Target: a YbgC/FadM family acyl-CoA thioesterase from Bacillales, with the sequence MGSGSVNLEIVVRSTEIDVNGHVNNAKYLEYLEWGREEWYERSGLAYETFLAMGIQTVTVNININYRKECRQGDRLLITTEAERAGSTSYVLKQVIVNQAGERCGDALVTCVAMDAQARTSRPLPEELRRHFPEQS

Starting nanobody, numbered sequentially along its chain: QVQLVESGGGLVQPGGSLRLSCAASGSVSIIYLMGWYRQAPGEQRESVASMVGGMEPTYADSVKGRFTISRDNAKNTVALQMNSLKPEDTAVYYCHAIADEGNTDKHYWGQGTQVTVSS

Structure prediction before any mutation:
Amino acid sequence: MGSGSVNLEIVVRSTEIDVNGHVNNAKYLEYLEWGREEWYERSGLAYETFLAMGIQTVTVNININYRKECRQGDRLLITTEAERAGSTSYVLKQVIVNQAGERCGDALVTCVAMDAQARTSRPLPEELRRHFPEQS
Amino acid sequence: QVQLVESGGGLVQPGGSLRLSCAASGSVSIIYLMGWYRQAPGEQRESVASMVGGMEPTYADSVKGRFTISRDNAKNTVALQMNSLKPEDTAVYYCHAIADEGNTDKHYWGQGTQVTVSS
Repeated sequence: MGSGSVNLEIVVRSTEIDVNGHVNNAKYLEYLEWGREEWYERSGLAYETFLAMGIQTVTVNININYRKECRQGDRLLITTEAERAGSTSYVLKQVIVNQAGERCGDALVTCVAMDAQARTSRPLPEELRRHFPEQS
Repeated sequence: QVQLVESGGGLVQPGGSLRLSCAASGSVSIIYLMGWYRQAPGEQRESVASMVGGMEPTYADSVKGRFTISRDNAKNTVALQMNSLKPEDTAVYYCHAIADEGNTDKHYWGQGTQVTVSS
């Protein structure tokens, strides 16, 4: 289970649709955020876990590709997997796929571990690092 | 690189049943869709059933209520239970998968297995 993707399945709701009947581009970022929340939870890194370690994770970059429009009633699979880790940063790879198997979007999301009190970056905790593949 | 291995085809009388199975093997990180296509002689290949993740399956109208697709995502296997078979269901059935490889969709196809429904 350690290197597999973590999945979140959602249904696109009417409140997520712009006047043209399609999911707004900003909403894709919210879907990705929900997917990352699921990834943290399944990885044993819920908010309380980071809080207890004095660590805050901060998203510093999202590189997203918009591939296909999503519409009300679409069912979306959001996948999240650990892509790579540096000393104080890590990258999560995310994909959004609809019920027909069509890729709607994909992203590389770069995050940094921060010491919550000092407000400076810090080395990734082992609890986080262990989920990432070793360099080959 | 994914390889799909199918089994379960054969000859059956109208009204009979068959179960097709397919397993994905190889270096696979994410297979998000598995399903089945079929192609009868002289016809275009058509989608029969598919599943994305653990979502509700999608079926062709011609097979709804008679065919049931199921998927074991942990083992990367998919099965198609075909009941109440008709001569019109005669075709080569292909396992199909879509995986994320290099941030693109990669489609994989099995070799095909013959299903023949005749008296």

The structures and binding changes reported for each variant were computed predictions, not measurements.

## Candidate 1

The N103→V, T104→F variant brought no predicted gain or loss, and the starting design remained the running best. In CDR3, binder N103 had hydrogen-bonded to target R103 and D106 and rested against D106, while T104 had only grazed target R103. Neither hydrophobic replacement made a steady contact. Binder Y32 gained packing with target V95 and a hydrogen bond to target R103, which may have offset the losses.

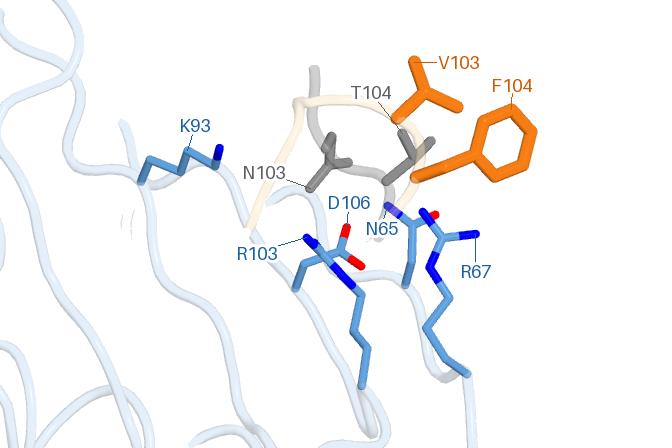
N103→V and T104→F near target R103 and D106, with old side chains gray, new ones orange and target residues blue. In every panel, a dashed line is a polar contact in that particular model; the discussion ignores those that don't recur across predictions.

## Candidate 2

With G54→Y, T58→R, I98→N and T104→I in place, predicted binding was far weaker than for the running best. The binder could not be placed reliably, so its new contacts were unknown. In CDR2, the backbone of G54 had hydrogen-bonded to target E9, whereas the other three residues had made little or no contact. Tyrosine may have crowded that close approach, but no change was isolated.

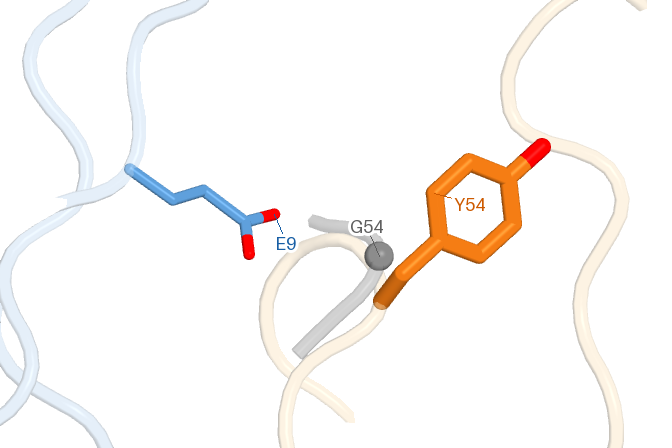
G54→Y beside target E9.

## Candidate 3

Following Y32→R, G54→T, N103→R and T104→E, the binder was predicted to bind more tightly and became the running best, carrying all four changes forward.

Binder R103 reached further than the asparagine had. It formed a salt bridge with target D106, packed against D106 and L108, and hydrogen-bonded to the target's N63 side chain and the backbones of N63 and D106. Its own backbone bonded to target R67, despite the nearby like charge. Arginine's long stem and charged tip plausibly suited this mixed acidic and hydrophobic patch, although its share of the gain was not isolated.

Backbone hydrogen bonds also appeared from binder E104 to target R103 and from binder G102 to target K93. Position 54 lost its bond to target E9, and R32 in CDR1 still lay against target V97 but brought a positive charge near target R103.

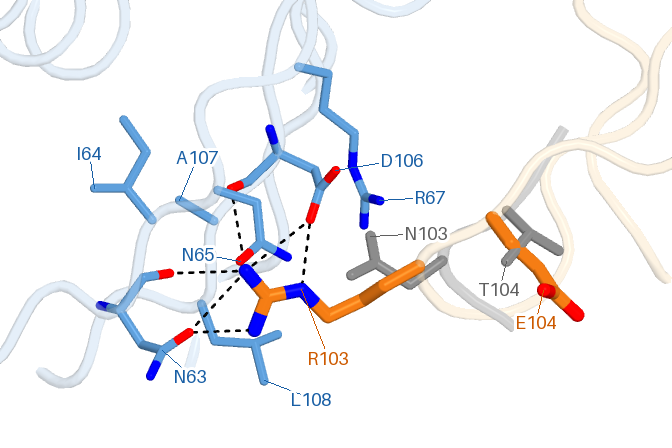
N103→R and T104→E with target N63, R67, D106 and L108.

## Candidate 4

The M55→F, R103→N variant was dropped, as it was predicted to bind far worse. In CDR2, phenylalanine kept methionine's packing against target E9, R75, L77 and Q99 and added L76. Asparagine, however, replaced the arginine's whole network with hydrogen bonding to target R103 alone, and binder G102 lost its bond to target K93. The shorter, neutral side chain at 103 was therefore the likelier cause.

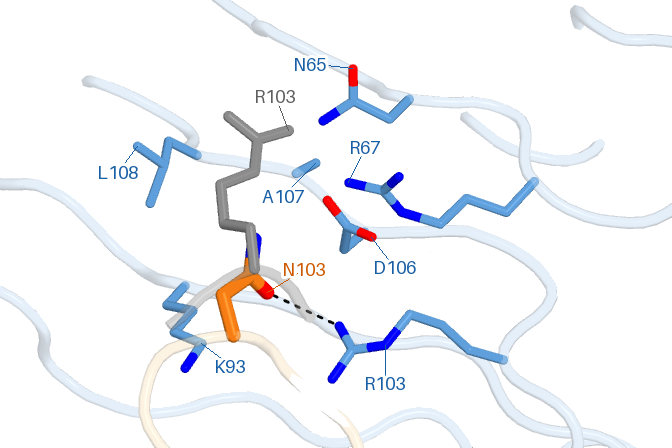
R103→N with target R67, R103, D106 and L108.

## Candidate 5

With V52→L, M55→L, R103→D and E104→G in place, modelled binding was much weaker than for the running best, and no dependable pose emerged. Binder V52 and M55 had both covered target L77, and leucine kept them hydrophobic while altering their shape. Aspartate at 103 reversed the charge that had paired with target D106, making repulsion a plausible contributor.

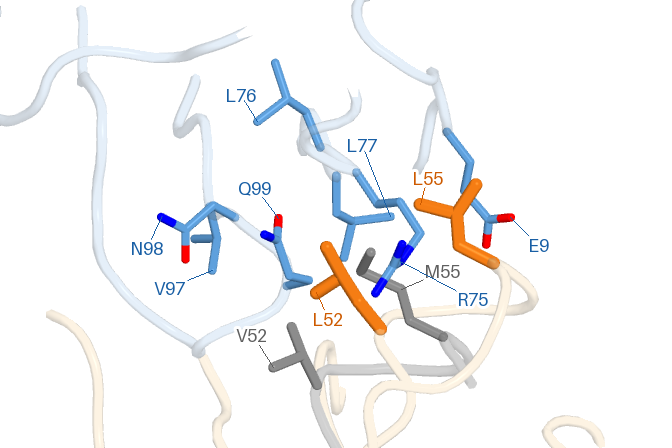
V52→L and M55→L with target E9, R75, L77 and Q99.

## Candidate 6

Following G53→S, D100→Y and D105→Y, the binder was expected to bind far less tightly, and its position on the target was uncertain. In CDR3, D100 had formed salt bridges with target K93 and R103, and D105 with target R103. Bulky, neutral tyrosines could not supply these charge pairs. That probably mattered more than the change at binder G53, which had only brushed target L77.

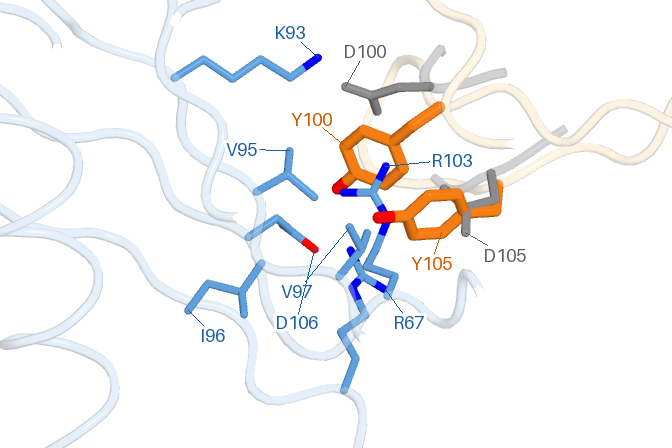
D100→Y and D105→Y laid onto the earlier design's pose, with target K93, V95 and R103.

## Candidate 7

The I30→N, G53→A variant was predicted to bind better and was kept as the running best. In CDR1, I30 had lightly touched target S5 and E81, and asparagine made no lasting contact. In CDR2, A53 grazed target N7 as well as L77, while in CDR3, E104 lost its backbone bond to target R103. These contacts did not explain the gain.

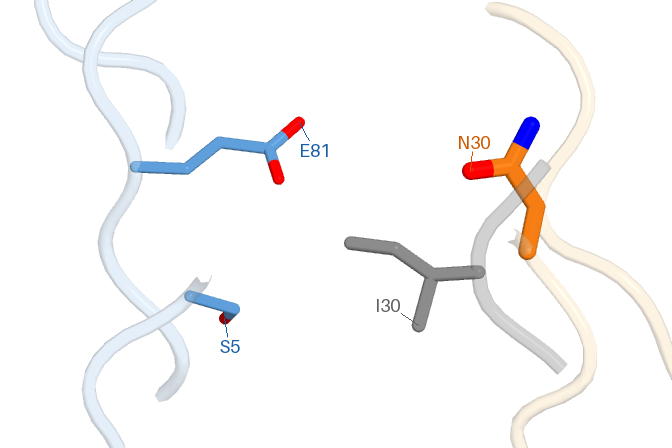
I30→N near target S5 and E81.

## Candidate 8

With R32→Y and E101→D in place, computed binding was far weaker than for the running best. Tyrosine still packed against target V97 but lacked the hydrogen bond that R32 had by then formed to the backbone of target G101. Neither acid at CDR3 position 101 held a steady contact. Elsewhere, binder R103 lost its bonds to target N63, and binder T58 its bond to the backbone of target Q99, suggesting a shift in how the loops sat.

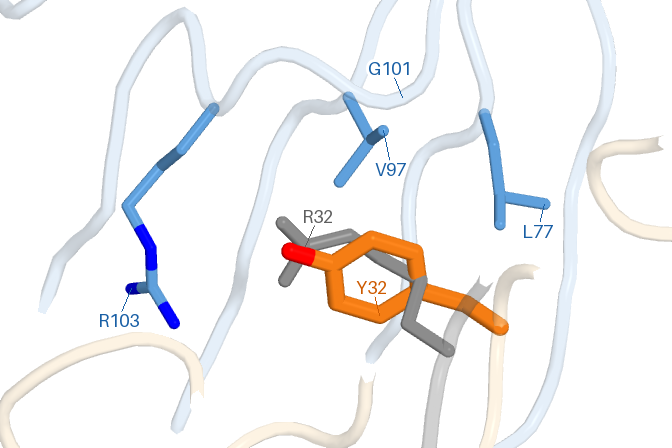
R32→Y with target V97, G101 and R103.

## Candidate 9

Following R32→L and D105→N, the binder was predicted to bind much less tightly, with no trustworthy pose. Leucine's side chain could not replace arginine's hydrogen bond to target G101. Asparagine kept aspartate's size but removed the charge that had paired with target R103. Either loss could have contributed.

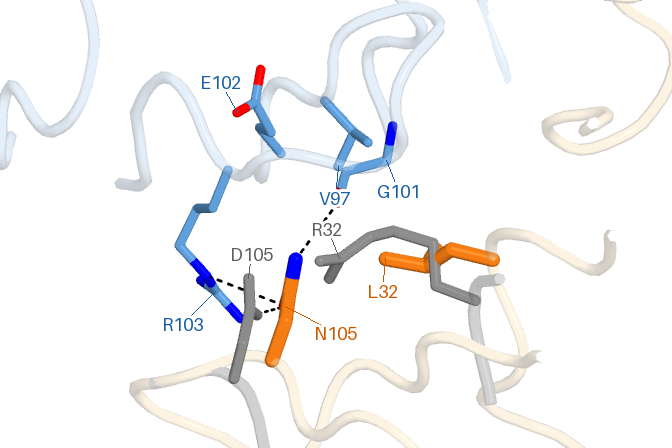
R32→L and D105→N with target V97, G101 and R103.

## Candidate 10

The L33→I, E56→Y, I98→G, D100→N variant was discarded, with far worse predicted binding and an unresolved placement. Binder L33 and I98 had only skimmed the target loop around G101, and the backbone of E56 in CDR2 had bonded to target R75. Neutralizing D100 removed the charge behind its salt bridges to target K93 and R103, a likely but unisolated cause.

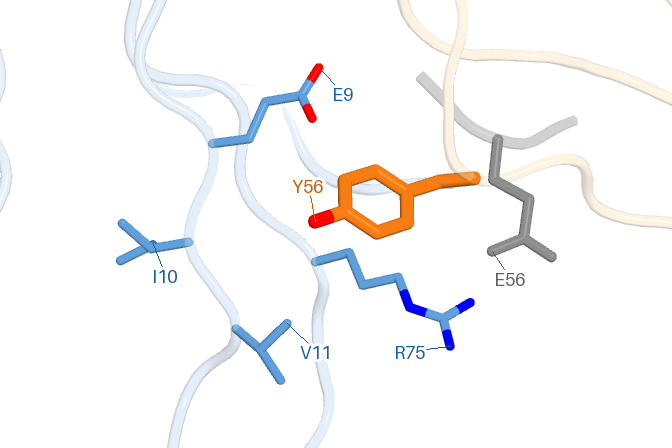
E56→Y near target E9 and R75.

## Candidate 11

With R32→Y, A53→G, T54→G and R103→N in place, predicted binding fell far below that of the running best. All four changes restored starting residues. Binder G54 regained its backbone bond to target E9, and Y32 lay against target V97 and G101. Binder N103 bonded only to target R103, and the recovered contacts apparently did not make up for losing the arginine's network around target D106.

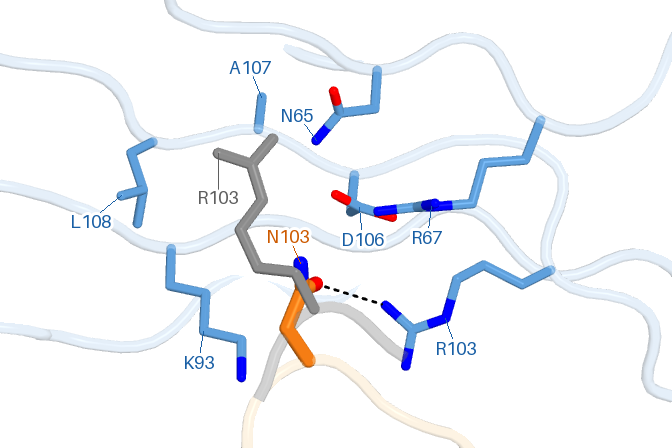
R103→N with target R103, D106, A107 and L108.

## Candidate 12

Following R32→L, E101→D and R103→N, the binder was expected to hold the target far less tightly, and the modelled complex was too uncertain to read. Both binder arginines had donated hydrogen bonds to the target backbone, and the one at 103 had also paired with target D106. Their removal probably mattered more than shortening E101, which had no steady partner.

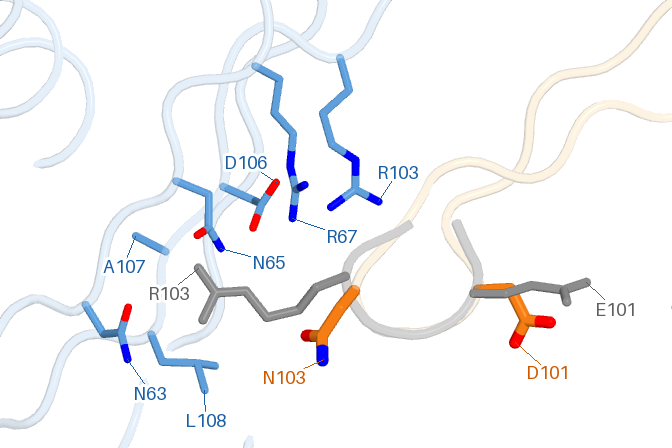
R103→N and E101→D with target N63, R67 and D106.

## Candidate 13

The L33→Y, E56→I, R103→K, D105→Y variant was dropped for much worse predicted binding and gave no reliable pose. Lysine preserved the positive charge at 103 but lacked arginine's broad, flat hydrogen-bonding group. Tyrosine at 105 also removed an acidic partner of target R103, so the result did not show whether lysine alone would be tolerated.

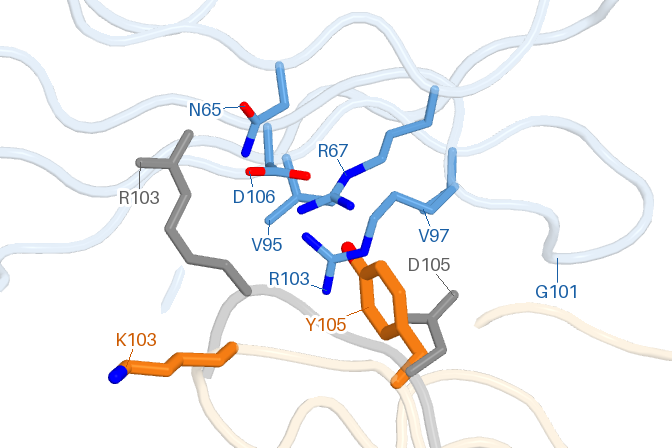
R103→K and D105→Y laid onto the earlier design's pose, with target R67, R103 and D106.

## Candidate 14

With T54→M, T58→G and D105→F in place, computed binding was far weaker than for the running best, and the binder's placement was unclear. Binder T54 had held no steady contact, but glycine at 58 removed the hydroxyl that had bonded to the backbone of target Q99. Phenylalanine at 105 could not form a salt bridge with target R103, again suggesting that this site favored an acid.

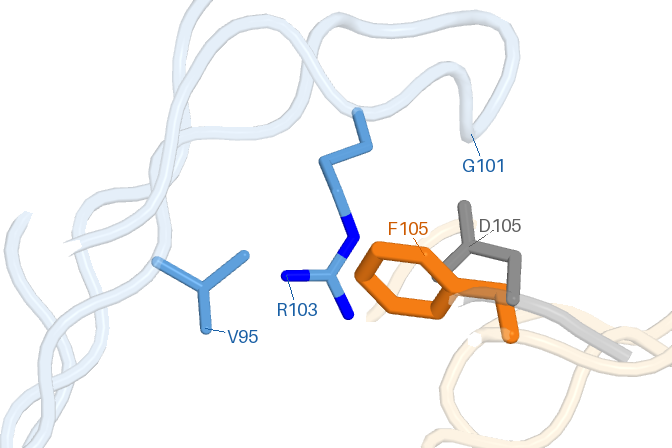
D105→F laid onto the earlier design's pose, with target V95, G101 and R103.

## Candidate 15

Following E56→S, I98→T and D100→T, the binder was predicted to bind far less tightly. Binder T100 merely brushed target R103, and the salt bridges from this position were gone. Position 56 lost its backbone bond to target R75, and position 98 its slight contact with target G101. Bonds from binder R32 to target G101 and binder G102 to target K93 also disappeared. The pattern was consistent with D100 anchoring CDR3, though it was not changed alone.

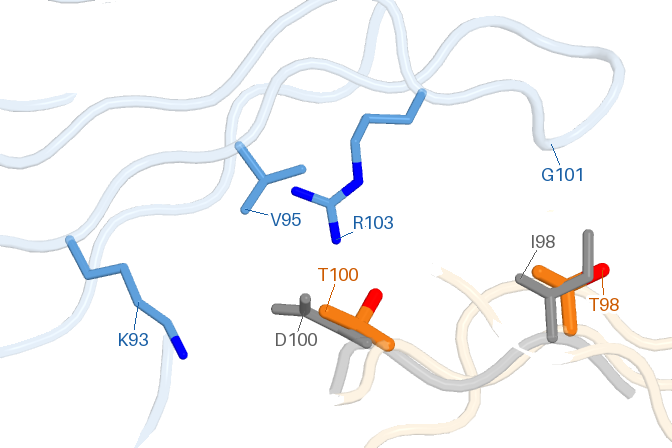
D100→T and I98→T with target K93, V95, G101 and R103.

## Candidate 16

The R32→Y, G102→D, R103→N, K106→Y variant was predicted to bind worse and was dropped. Binder N103 retained only packing against target D106. Binder D102 lost glycine's backbone bond to target K93 and formed no salt bridge in return, while binder position 106 stayed out of steady contact. Y32 lay against target V97 and G101. In CDR2, V52 and A53 settled against target L77 and T54 bonded to target E9, perhaps cushioning the loss of the arginine at 103.

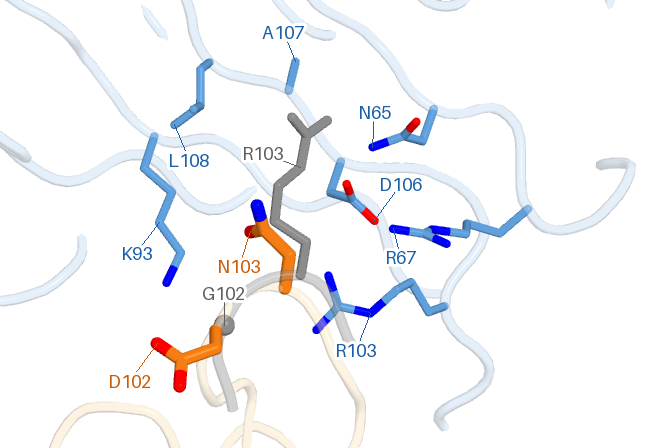
R103→N and G102→D with target K93, R103 and D106.

## Candidate 17

With R32→Y, E101→D and G102→S in place, predicted binding was stronger than for the running best, and all three changes were kept. Binder Y32 packed against target V97 without placing a positive charge near target R103. D101 had no steady partner, and S102 only grazed target K93, losing glycine's backbone bond. Binder V52 and A53 gained packing against target L77, and the T54 backbone bonded to target E9.

Candidate 8 differed only in lacking G102→S, so serine accounted for the turnaround in this background. Its own slight contact did not explain the effect. Being less flexible than glycine, it may have steadied CDR3, since binder R103 kept the bonds to target N63 that candidate 8 had lost.

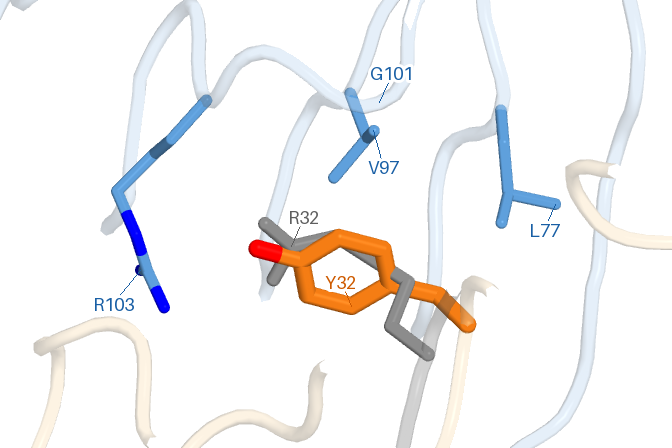
R32→Y with target L77, V97, G101 and R103.

## Final design and target preferences

Candidate 17 was the overall best and was predicted to bind far better than the starting design, with a confidently modelled interface. It carried I30→N, G53→A, G54→T, E101→D, G102→S, N103→R and T104→E.

Final sequence: QVQLVESGGGLVQPGGSLRLSCAASGSVSNIYLMGWYRQAPGEQRESVASMVATMEPTYADSVKGRFTISRDNAKNTVALQMNSLKPEDTAVYYCHAIADDSREDKHYWGQGTQVTVSS

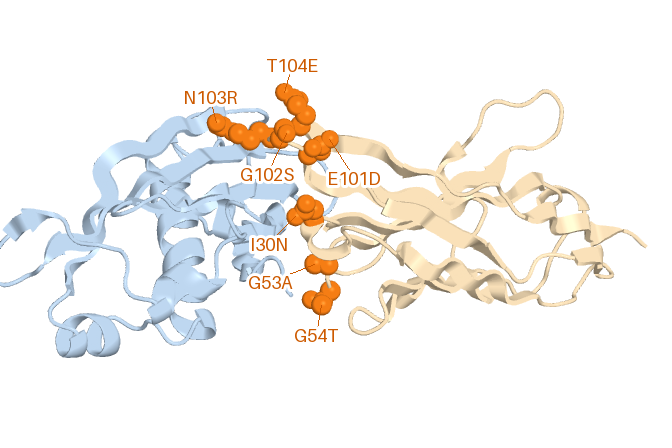
The whole final complex, with the target pale blue, the binder pale orange and side chains that differ from the start as orange spheres.

The predictions favored a CDR3 with charges complementary to the target's. Arginine at binder position 103 paired with target D106, bonded to N63 and lay along A107 and L108. Binder D100 bridged target K93 and R103, binder D105 paired with target R103, and binder E104 paired with target R67. Serine was favored over glycine at 102 when Y32 and D101 were present.

The other loops mainly supplied packing. The favored design placed small hydrophobic side chains, V52 and A53, against target L77, spread M55 across target E9, R75, L76, L77 and Q99, and hydrogen-bonded T54 to target E9. Either tyrosine or arginine at 32 could cover target V97.

The predictions disfavored replacing binder R103 with asparagine, aspartate or lysine, removing the negative charge at 100 or 105, and placing tyrosine or methionine at 54. Each of those changes came with others, so these cautions rested on recurring patterns rather than isolated tests.